The target, an ArsR-family transcriptional regulator from Rhodobacterales (possibly one domain of it): MENSYTDLDPVFRSLADPTRRAVVQRLGRGDATISELAEPFPISLPTFLKHIASLEAAGLIETIKVGRVRTCSLRPETLGAAERWFEAQRELWRGRYARLDDLLEDMQTKEDRRT

The starting antibody Fv, numbered sequentially along each chain: VH: DVQLQESGPSLVKPSQTLSLTCSVTGDSIANYGWSWIRKFPGNRLEYMGYVNLDGDSGYNPSLKSRISITRDTSKNQYYLDLNSVTTEDTATYYCANGGLQYWGQGTLVTVSA VL: DIVLTQSPATLSVTPGNSVSLSCRASQSILDGLHWYQQKSHESPRLLIKAASERYSGIPSRFSGSGSGTDFTLSINSVETEDFGMYFCQQKYSEIFTFGGGTKLEIK

This is the structural model for those sequences.
């Protein structure tokens, strides 16, 4: 529950990169080493490590060293915070539609009673 | 099962442009990076360059004034164009994924009058 | 430019014996080194990634070690299908480079 304080800025900033999104998507299917995560990209090791550092700093992943190899894991609770923010926006929008429908229905009911 | 296959001419005349296509099946090229490599007679390998998943390209400095690597995600293909070829460009050309783990079969291109 | 120097250029070995192939980088590349095998008329085949991580499906007689500037590919009990060219490749600079190769041949 770290970052439950809803600091979403680093999450959105980190996910605004297609390489970092692809890494997160891959980790959704299971843990992976740095070298496995880098497989799809023609990116130098130092540049790829900066991507990993950005994701880790945003709390989206964690890394642990097993022997000589660093293994990355997704921290799904961090994505959950962003998901809850989007869900909250959709619920606000649904509420506006429901109030507009009620208003239109009320206006039509009053018009029908006058006649 | 991602598969890569090179296609293009096997013979190109000096001063012309060498154009090769890599056709990828089994996944979308938009999600990954892709590379071109060549092997000269004498077994020397040269990394030529790449196109990344965001469409940006990077090139070996020895080739940068002559090389272009592009992609067409709607055809699931990426391309090599090498301008102003000489006989020194005779090589087997390979396409590969960005990390060079999956390679095509290779295509020999001879530059000769 | 990161130059990879492979030695020896040619290594003759009797099957069953063990060998070590060297790759030296002109500057530190951390563990950003891959090893490839290429047999005649075949595409290169990834053996070892990140200096020491055996790629999927590669026999356990292949192992890699080293970091920084000095890297070694070891083949324990060489088999007849192991003969061919071996290349190291760095993934540290923006543009990757390959070593000159070591030819492994039957003694």
């Amino acid at each position: 529950m770290e970052n439950s304080y809803t600091d979403l800025d680093p999450v959105f900033r980190s996910l605004a990169d297609p390489t970092r999104r692809a890494v997160v998507q891959r980790l959704g299917r299971g843990d992976a080493t740095i070298s496995e995560l880098a497989e799809p990209f023609p990116i130098s090791l130092p540049t790829f490590l900066k991507h990993i550092a950005s994701l880790e700093a945003a709390g989206l992943i964690e890394t642990i060293k097993v022997g000589r190899v660093r293994t990355c894991s997704l921290r799904p609770e961090t994505l959950g915070a962003a998901e809850r923010w989007f869900e909250a926006q959709r619920e606000l929008w649904r509420g506006r539609y429901a109030r507009l429908d009620d208003l239109l229905e009320d206006m039509q009911t009053k018009e029908d009673r006058r006649t | 099962d991602v598969q890569l296959q090179e296609s293009g001419p096997s013979l190109v005349k000096p001063s012309q442009t060498l154009s090769l296509t890599c056709s990828v099946t089994g996944d979308s090229i938009a999600n990954y990076g892709w590379s071109w490599i060549r092997k000269f007679p004498g077994n020397r390998l040269e990394y030529m360059g790449y196109v990344n998943l965001d469409g940006d390209s990077g090139y070996n400095p020895s080739l940068k004034s002559r090389i272009s690597i592009t992609r067409d995600t709607s055809k699931n293909q990426y391309y090599l164009d090498l301008n102003s070829v000489t006989t020194e460009d005779t090589a087997t050309y390979y396409c590969a994924n960005g990390g060079l783990q999956y390679w095509g079969q290779g295509t020999l291109v001879t530059v000769s009058a | 430019d990161i130059v990879l120097t492979q030695s020896p250029a040619t290594l003759s070995v009797t099957p069953g014996n063990s060998v070590s192939l060297s790759c030296r980088a002109s500057q530190s590349i951390l563990d950003g080194l891959h090893w490839y095998q290429q047999k005649s008329h075949e595409s290169p085949r990834l053996l070892i990634k990140a200096a020491s991580e055996r790629y999927s499906g590669i026999p356990s007689r292949f192992s890699g070690s080293g970091s920084g500037t000095d890297f070694t590919l070891s083949i324990n009990s060489v088999e007849t299908e192991d003969f061919g060219m071996y290349f190291c490749q760095q993934k540290y600079s923006e543009i990757f480079t390959f070593g000159g190769g070591t030819k492994l041949e039957i003694k």

The site centred on a target loop, P40 to S44, flanked by helices bearing S35, A38 and E39 on one side and L45 and P46 on the other. The heavy chain lay over P40, F41, P42 and nearby P18. The light chain reached both flanks, with its K49 forming a salt bridge to target E39. All structures and binding outcomes here were computed predictions, and none was measured.

## Mutant 1: light-chain 29 and 91

The first changes were light-chain I29F/K91I. I29 grazed target L45, while K91 hydrogen-bonded to the backbone of A38 and, through its own backbone, to L45. The mutant badly underperformed the starting design in silico, yielding no reliable pose. Isoleucine cannot replace lysine's side-chain hydrogen bond, though the bulkier F29 may also have disturbed its loop.

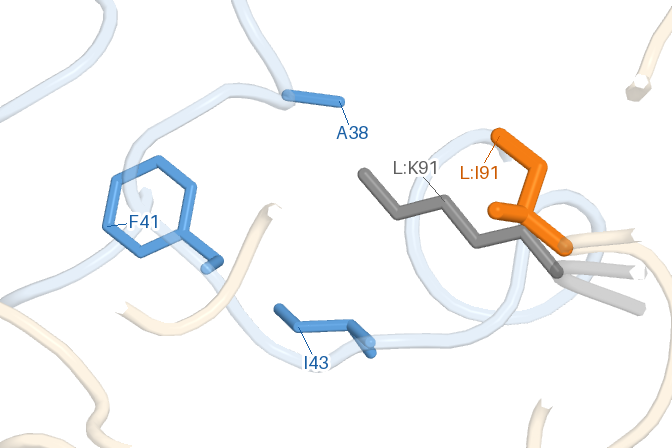
Light-chain K91I beside target A38, F41 and I43, with the old side chain gray, the new one orange and target residues blue. Dashes in these pictures mark polar contacts in a single prediction; the discussion ignores those that don't recur across predictions.

## Mutant 2: light-chain 32 and 91

Light-chain G32A/K91R altered the same lysine and a glycine at the edge of target L45. The modelled interface improved, and this mutant became the incumbent. R91 hydrogen-bonded to the backbones of A38, F41 and I43, packed against A38 and kept the L45 backbone bond. A32 settled against L45 as light-chain L30 lost that contact. Arginine's several donors probably suited the carbonyls gathered where the helix ends, although the two changes were not separated.

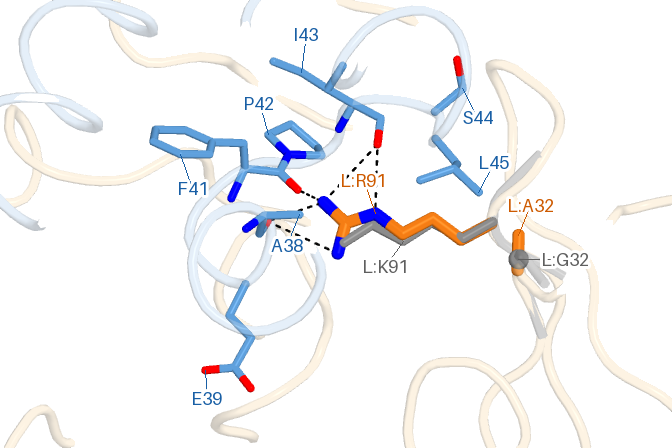
Light-chain K91R and G32A with target A38, F41, I43 and L45.

## Mutant 3: heavy-chain 35, light-chain 53

Heavy-chain S35N accompanied light-chain E53R. The serine only brushed target P42, whereas the glutamate hydrogen-bonded to target T33 and S35. A large predicted loss followed, and the complex could not be modelled with confidence. Arginine exchanged an acceptor for a long cation near target R68, a plausible cost, but the asparagine could have contributed.

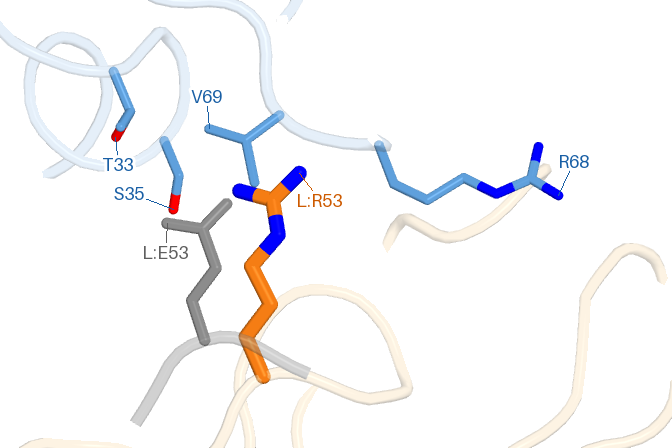
Light-chain E53R among target T33, S35, R68 and V69.

## Mutant 4: heavy-chain 35, light-chain 93

Heavy-chain S35N was next paired with light-chain S93G, whose serine lay lightly against target S44. The modelled interface deteriorated sharply. Both new residues remained marginal contacts, yet light-chain R91 lost its bonds to A38 and I43 and its packing on A38. The damage was apparently indirect, perhaps through crowding by the asparagine or a loosened light-chain loop.

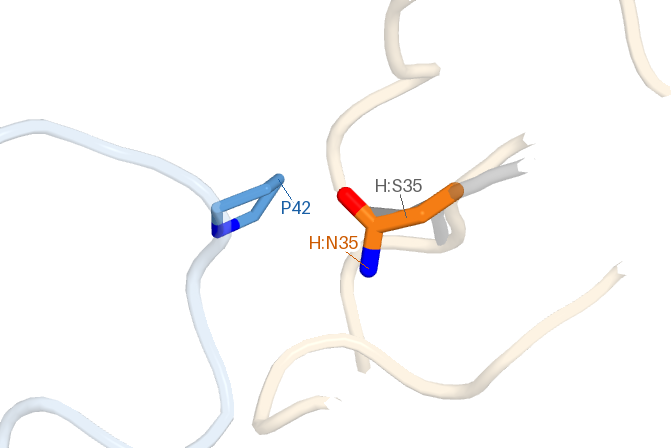
Heavy-chain S35N next to target P42.

## Mutant 5: heavy-chain 50, light-chain 92

Heavy-chain Y50N and light-chain Y92P replaced tyrosines that rested on target P42 and P46, respectively. This mutant fell far below the incumbent in silico and had no dependable pose. Aromatic faces pair well with proline rings, and two such pairings were removed at once. The new proline may also have distorted the backbone next to R91.

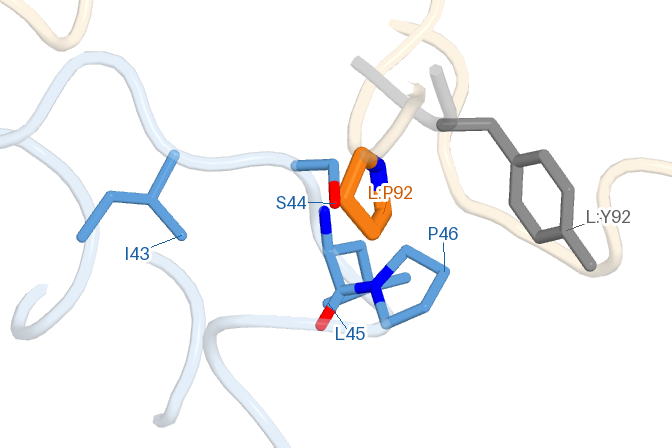
Light-chain Y92P, overlaid on the incumbent's pose, with target I43 to P46.

## Mutant 6: heavy-chain 32 and 33

Heavy-chain Y32T/G33R changed two partners of target P40: the tyrosine packed against it, and the glycine made a backbone-to-backbone hydrogen bond with it. The predicted loss was large, with no credible placement of the antibody. Threonine offers less surface than a ring, and arginine probably could not fit where the backbones approached so closely.

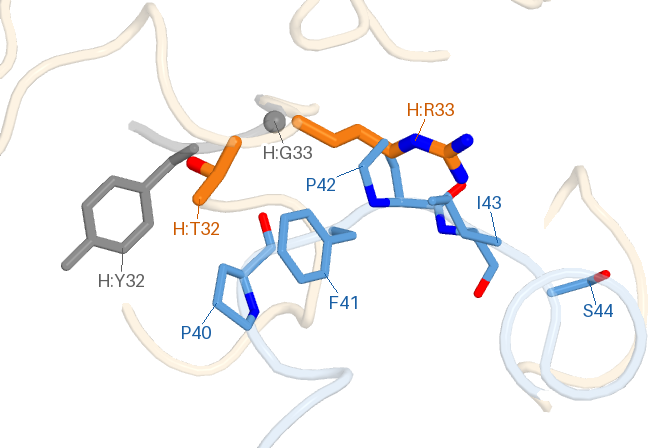
Heavy-chain G33R and Y32T, superimposed on the incumbent's pose, with target P40 to S44.

## Mutant 7: heavy-chain 50, light-chain 55

Heavy-chain Y50M came with light-chain Y55F. Y50 covered target P42, and Y55 just reached E39. The mutant underperformed by a wide margin in silico. M50 still packed against P42, while F55 had no consistent target contact. A flexible chain may have supported the proline less well than a ring, or the missing hydroxyl at 55 may have mattered. The contacts alone hardly explained so large a drop.

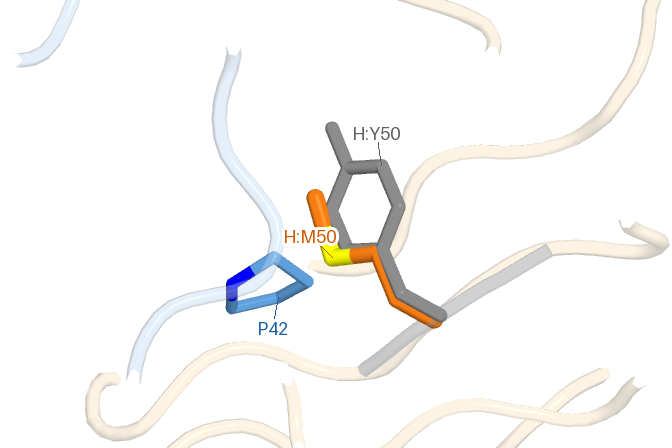
Heavy-chain Y50M against target P42.

## Mutant 8: heavy-chain 99, light-chain 53

Heavy-chain G99R replaced a glycine whose backbone bonded to that of target E39, and light-chain E53Y replaced the partner of target T33 and S35. The modelled interface deteriorated severely, leaving no trustworthy pose. Although a cation near E39 looks attractive, there was probably little room for it, and tyrosine was unlikely to reproduce the glutamate's hydrogen bonds.

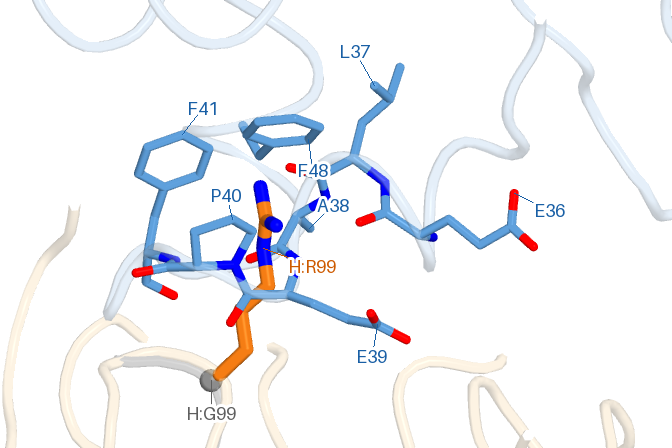
Heavy-chain G99R, laid onto the incumbent's pose, with target E36 to F41 and F48.

## Mutant 9: heavy-chain 53, light-chain 92

In heavy-chain L53F with light-chain Y92S, the old leucine had packed against target P18 and F41, and the tyrosine against P46. The result was a large predicted loss. F53 kept both contacts and added T19, and light-chain R91 gained packing on S44, but S92 merely skimmed S44 and P46. Uncovering P46 seemed the likelier cause, though neither change was tested alone.

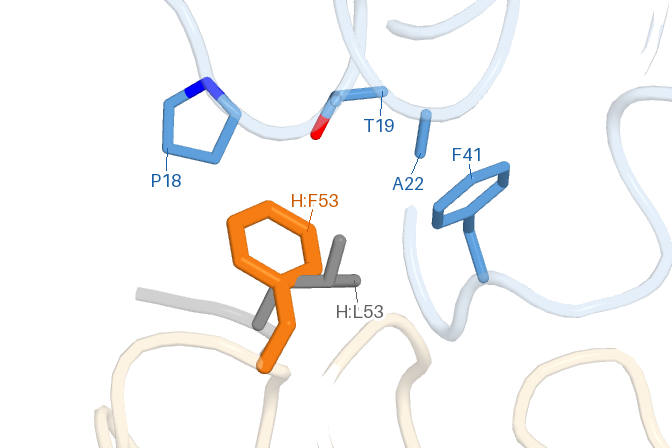
Heavy-chain L53F with target P18, T19, A22 and F41.

## Mutant 10: heavy-chain 54, light-chain 55

Heavy-chain D54E and light-chain Y55H altered residues in faint contact with target P18 and E39, respectively. The mutant outperformed the incumbent in silico and replaced it. E54 packed against P18, while H55 stayed peripheral. Light-chain E53 gained packing on T33, and heavy-chain N52 drew away from P42. Glutamate's extra reach may have helped, even though E54 now lay near acidic target D17 and light-chain E53 near target E36.

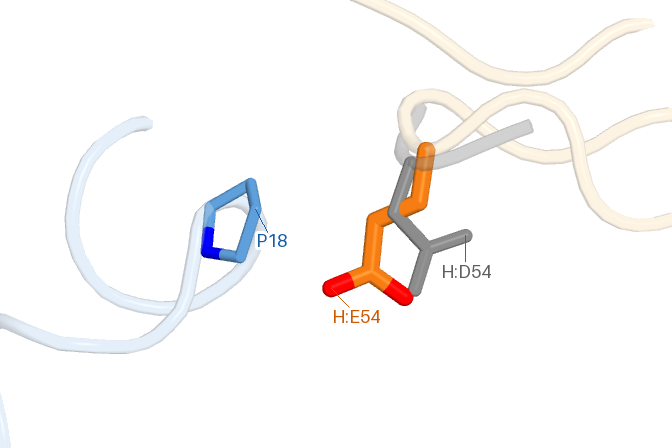
Heavy-chain D54E beside target P18.

## Mutant 11: light-chain 32 and 91

Light-chain A32V/R91L changed the alanine against target L45 and the arginine bonded to A38, F41 and I43. A steep predicted loss resulted, without a convincing pose. Like isoleucine earlier, leucine offered the backbone carbonyls no side-chain donor. Branched valine may also have crowded L45.

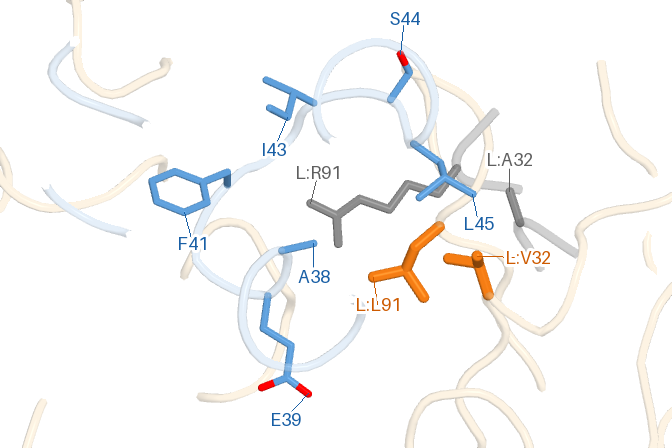
Light-chain R91L and A32V with target A38, F41, I43 and L45.

## Mutant 12: heavy-chain 53, light-chain 31

Heavy-chain L53N was combined with light-chain D31L. The leucine by now packed against target P18, T19 and F41, while the aspartate grazed L45. The modelled interface was essentially unchanged in quality, and the incumbent stayed. N53 hydrogen-bonded to T19 and retained F41, and L31 just reached R68. A new polar bond may have offset the lost packing.

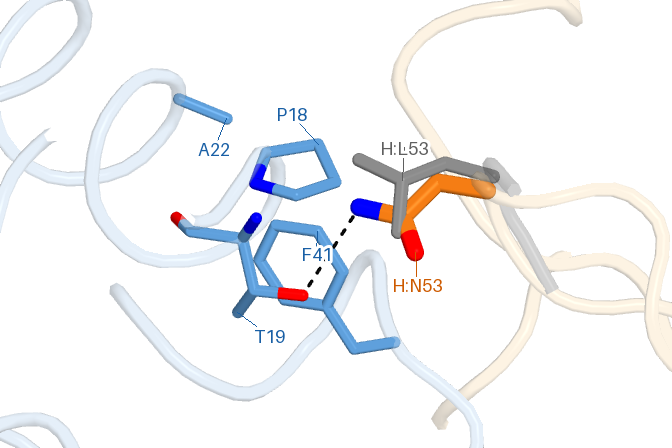
Heavy-chain L53N near target P18, T19, A22 and F41.

## Mutant 13: heavy-chain 54, light-chain 91

Heavy-chain E54S shortened the residue resting on target P18, and light-chain R91Y replaced the arginine that held the loop backbone. The mutant underperformed in silico. S54 scarcely reached P18, and light-chain K49 lost its packing on target S35. Y91 packed against L45 and kept the backbone bond there, but the bonds to A38, F41 and I43 disappeared. Ring packing probably compensated for them only in part.

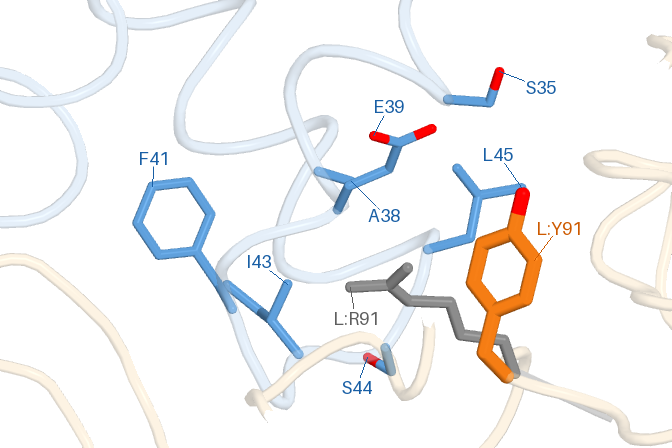
Light-chain R91Y with target A38, F41, I43 and L45.

## Mutant 14: heavy-chain 50 and 99

Heavy-chain Y50G/G99K removed the ring over target P42 and enlarged the glycine, whose backbone now bonded to both E39 and F41. The modelled interface deteriorated greatly, and no pose could be trusted. Either change could have sufficed, the first by opening a cavity and the second by forcing the backbones apart.

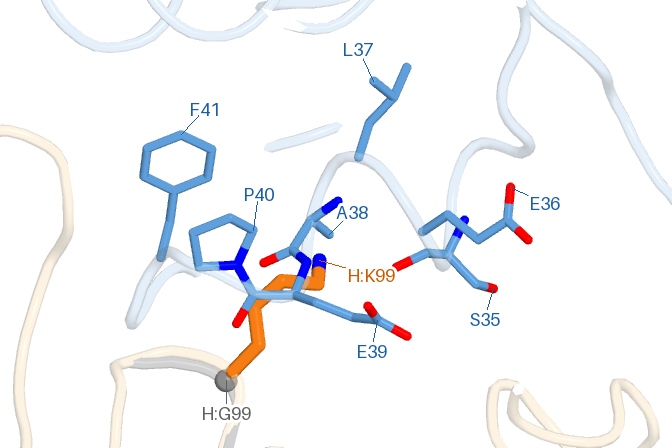
Heavy-chain G99K, placed on the incumbent's pose, with target S35 to F41.

## Mutant 15: heavy-chain 52 to 54, light-chain 32

Heavy-chain N52F/L53N/E54P came with light-chain A32G. N52 brushed target P42, L53 covered P18, T19 and F41, E54 met P18, and A32 met L45. Together they gave a predicted loss. F52 packed against F41 and N53 against P18, without the T19 bond. P54 had no lasting contact, G32 hardly reached L45, and light-chain K49 lost packing on E39. These scattered losses apparently outweighed the new aromatic contact.

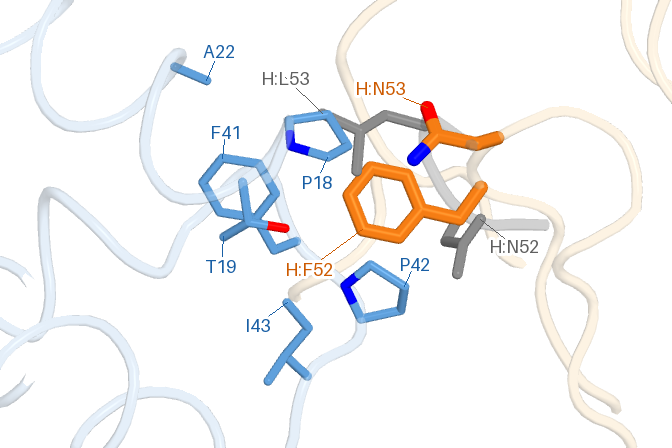
Heavy-chain L53N and N52F with target P18, T19, F41 and P42.

## Mutant 16: heavy-chain 32, 53, 99 and 100

Heavy-chain Y32H/L53G/G99P/L100K altered the packing on target P40, the cover over P18, T19 and F41, the backbone bonds to E39 and F41, and a glancing contact with E39. The mutant underperformed drastically in silico, with its placement unresolved. Proline lacks glycine's backbone NH and flexibility, making G99P one suspect among the four.

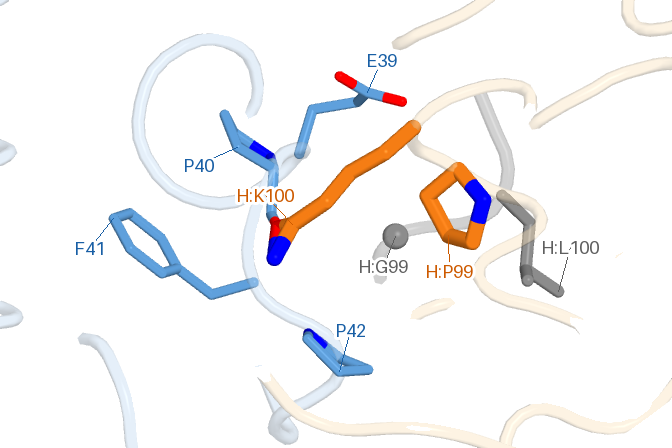
Heavy-chain G99P and L100K with target E39 to P42.

## Mutant 17: heavy-chain 31 and 53, light-chain 30 and 31

Heavy-chain N31P/L53N joined light-chain L30D/D31L. N31 skimmed target A22 and F41, L53 packed against P18, T19 and F41, L30 had no regular partner, and D31 grazed L45. A predicted gain made this the incumbent. N53 packed against P18 and bonded to T19, and L31 packed against R68. Light-chain E53 shifted its packing from T33 to V69 and left the vicinity of E36.

Because L53N with D31L had been neutral, the gain appeared to depend on adding N31P, L30D or both. Neither made a new contact, so loop shape or long-range attraction to R68 were only possible explanations.

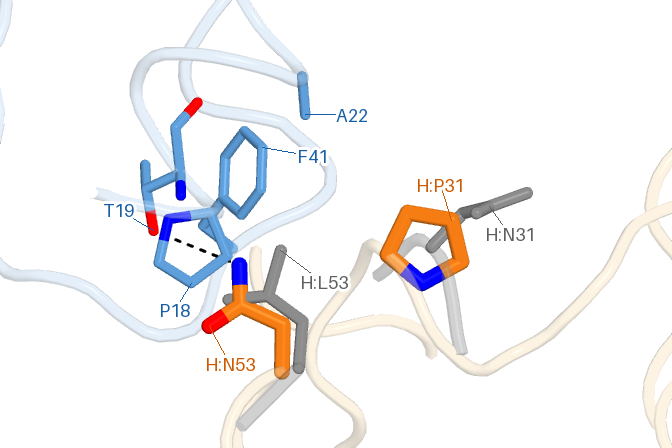
Heavy-chain L53N and N31P with target P18, T19, A22 and F41.

## What the predictions favored

Mutant 17 was the best design overall, with a confidently modelled interface and a large predicted gain over the start. It carried heavy-chain N31P/L53N/D54E and light-chain L30D/D31L/G32A/Y55H/K91R.

Its sequence: VH: DVQLQESGPSLVKPSQTLSLTCSVTGDSIAPYGWSWIRKFPGNRLEYMGYVNNEGDSGYNPSLKSRISITRDTSKNQYYLDLNSVTTEDTATYYCANGGLQYWGQGTLVTVSA VL: DIVLTQSPATLSVTPGNSVSLSCRASQSIDLALHWYQQKSHESPRLLIKAASERHSGIPSRFSGSGSGTDFTLSINSVETEDFGMYFCQQRYSEIFTFGGGTKLEIK

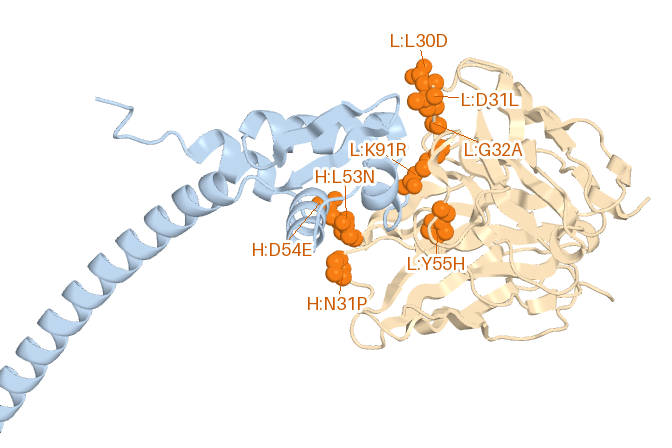
The whole final complex, with the target pale blue, the binder pale orange and side chains differing from the start as orange spheres.

The predictions favored a binder that recognized the exposed backbone from target A38 to L45. Arginine at light-chain 91 supplied several hydrogen bonds, while glycines at heavy-chain 33 and 99 allowed the backbones to meet. Aromatic rings covered the prolines: heavy-chain Y32 on P40, heavy-chain Y50 and light-chain F96 on P42, and light-chain Y92 on P46.

Polar partners suited the flank, with light-chain K49 and heavy-chain Q101 at target E39, and light-chain E53 at T33 and S35. Alanine at light-chain 32 fitted against L45. At the rim, heavy-chain 53 accepted leucine or asparagine, heavy-chain E54 reached P18, and light-chain L31 met R68.

With the caveat that changes always came in groups, the predictions argued against hydrophobic residues at light-chain 91, replacing the two heavy-chain glycines or the proline-covering tyrosines, losing light-chain E53, and putting asparagine at heavy-chain 35.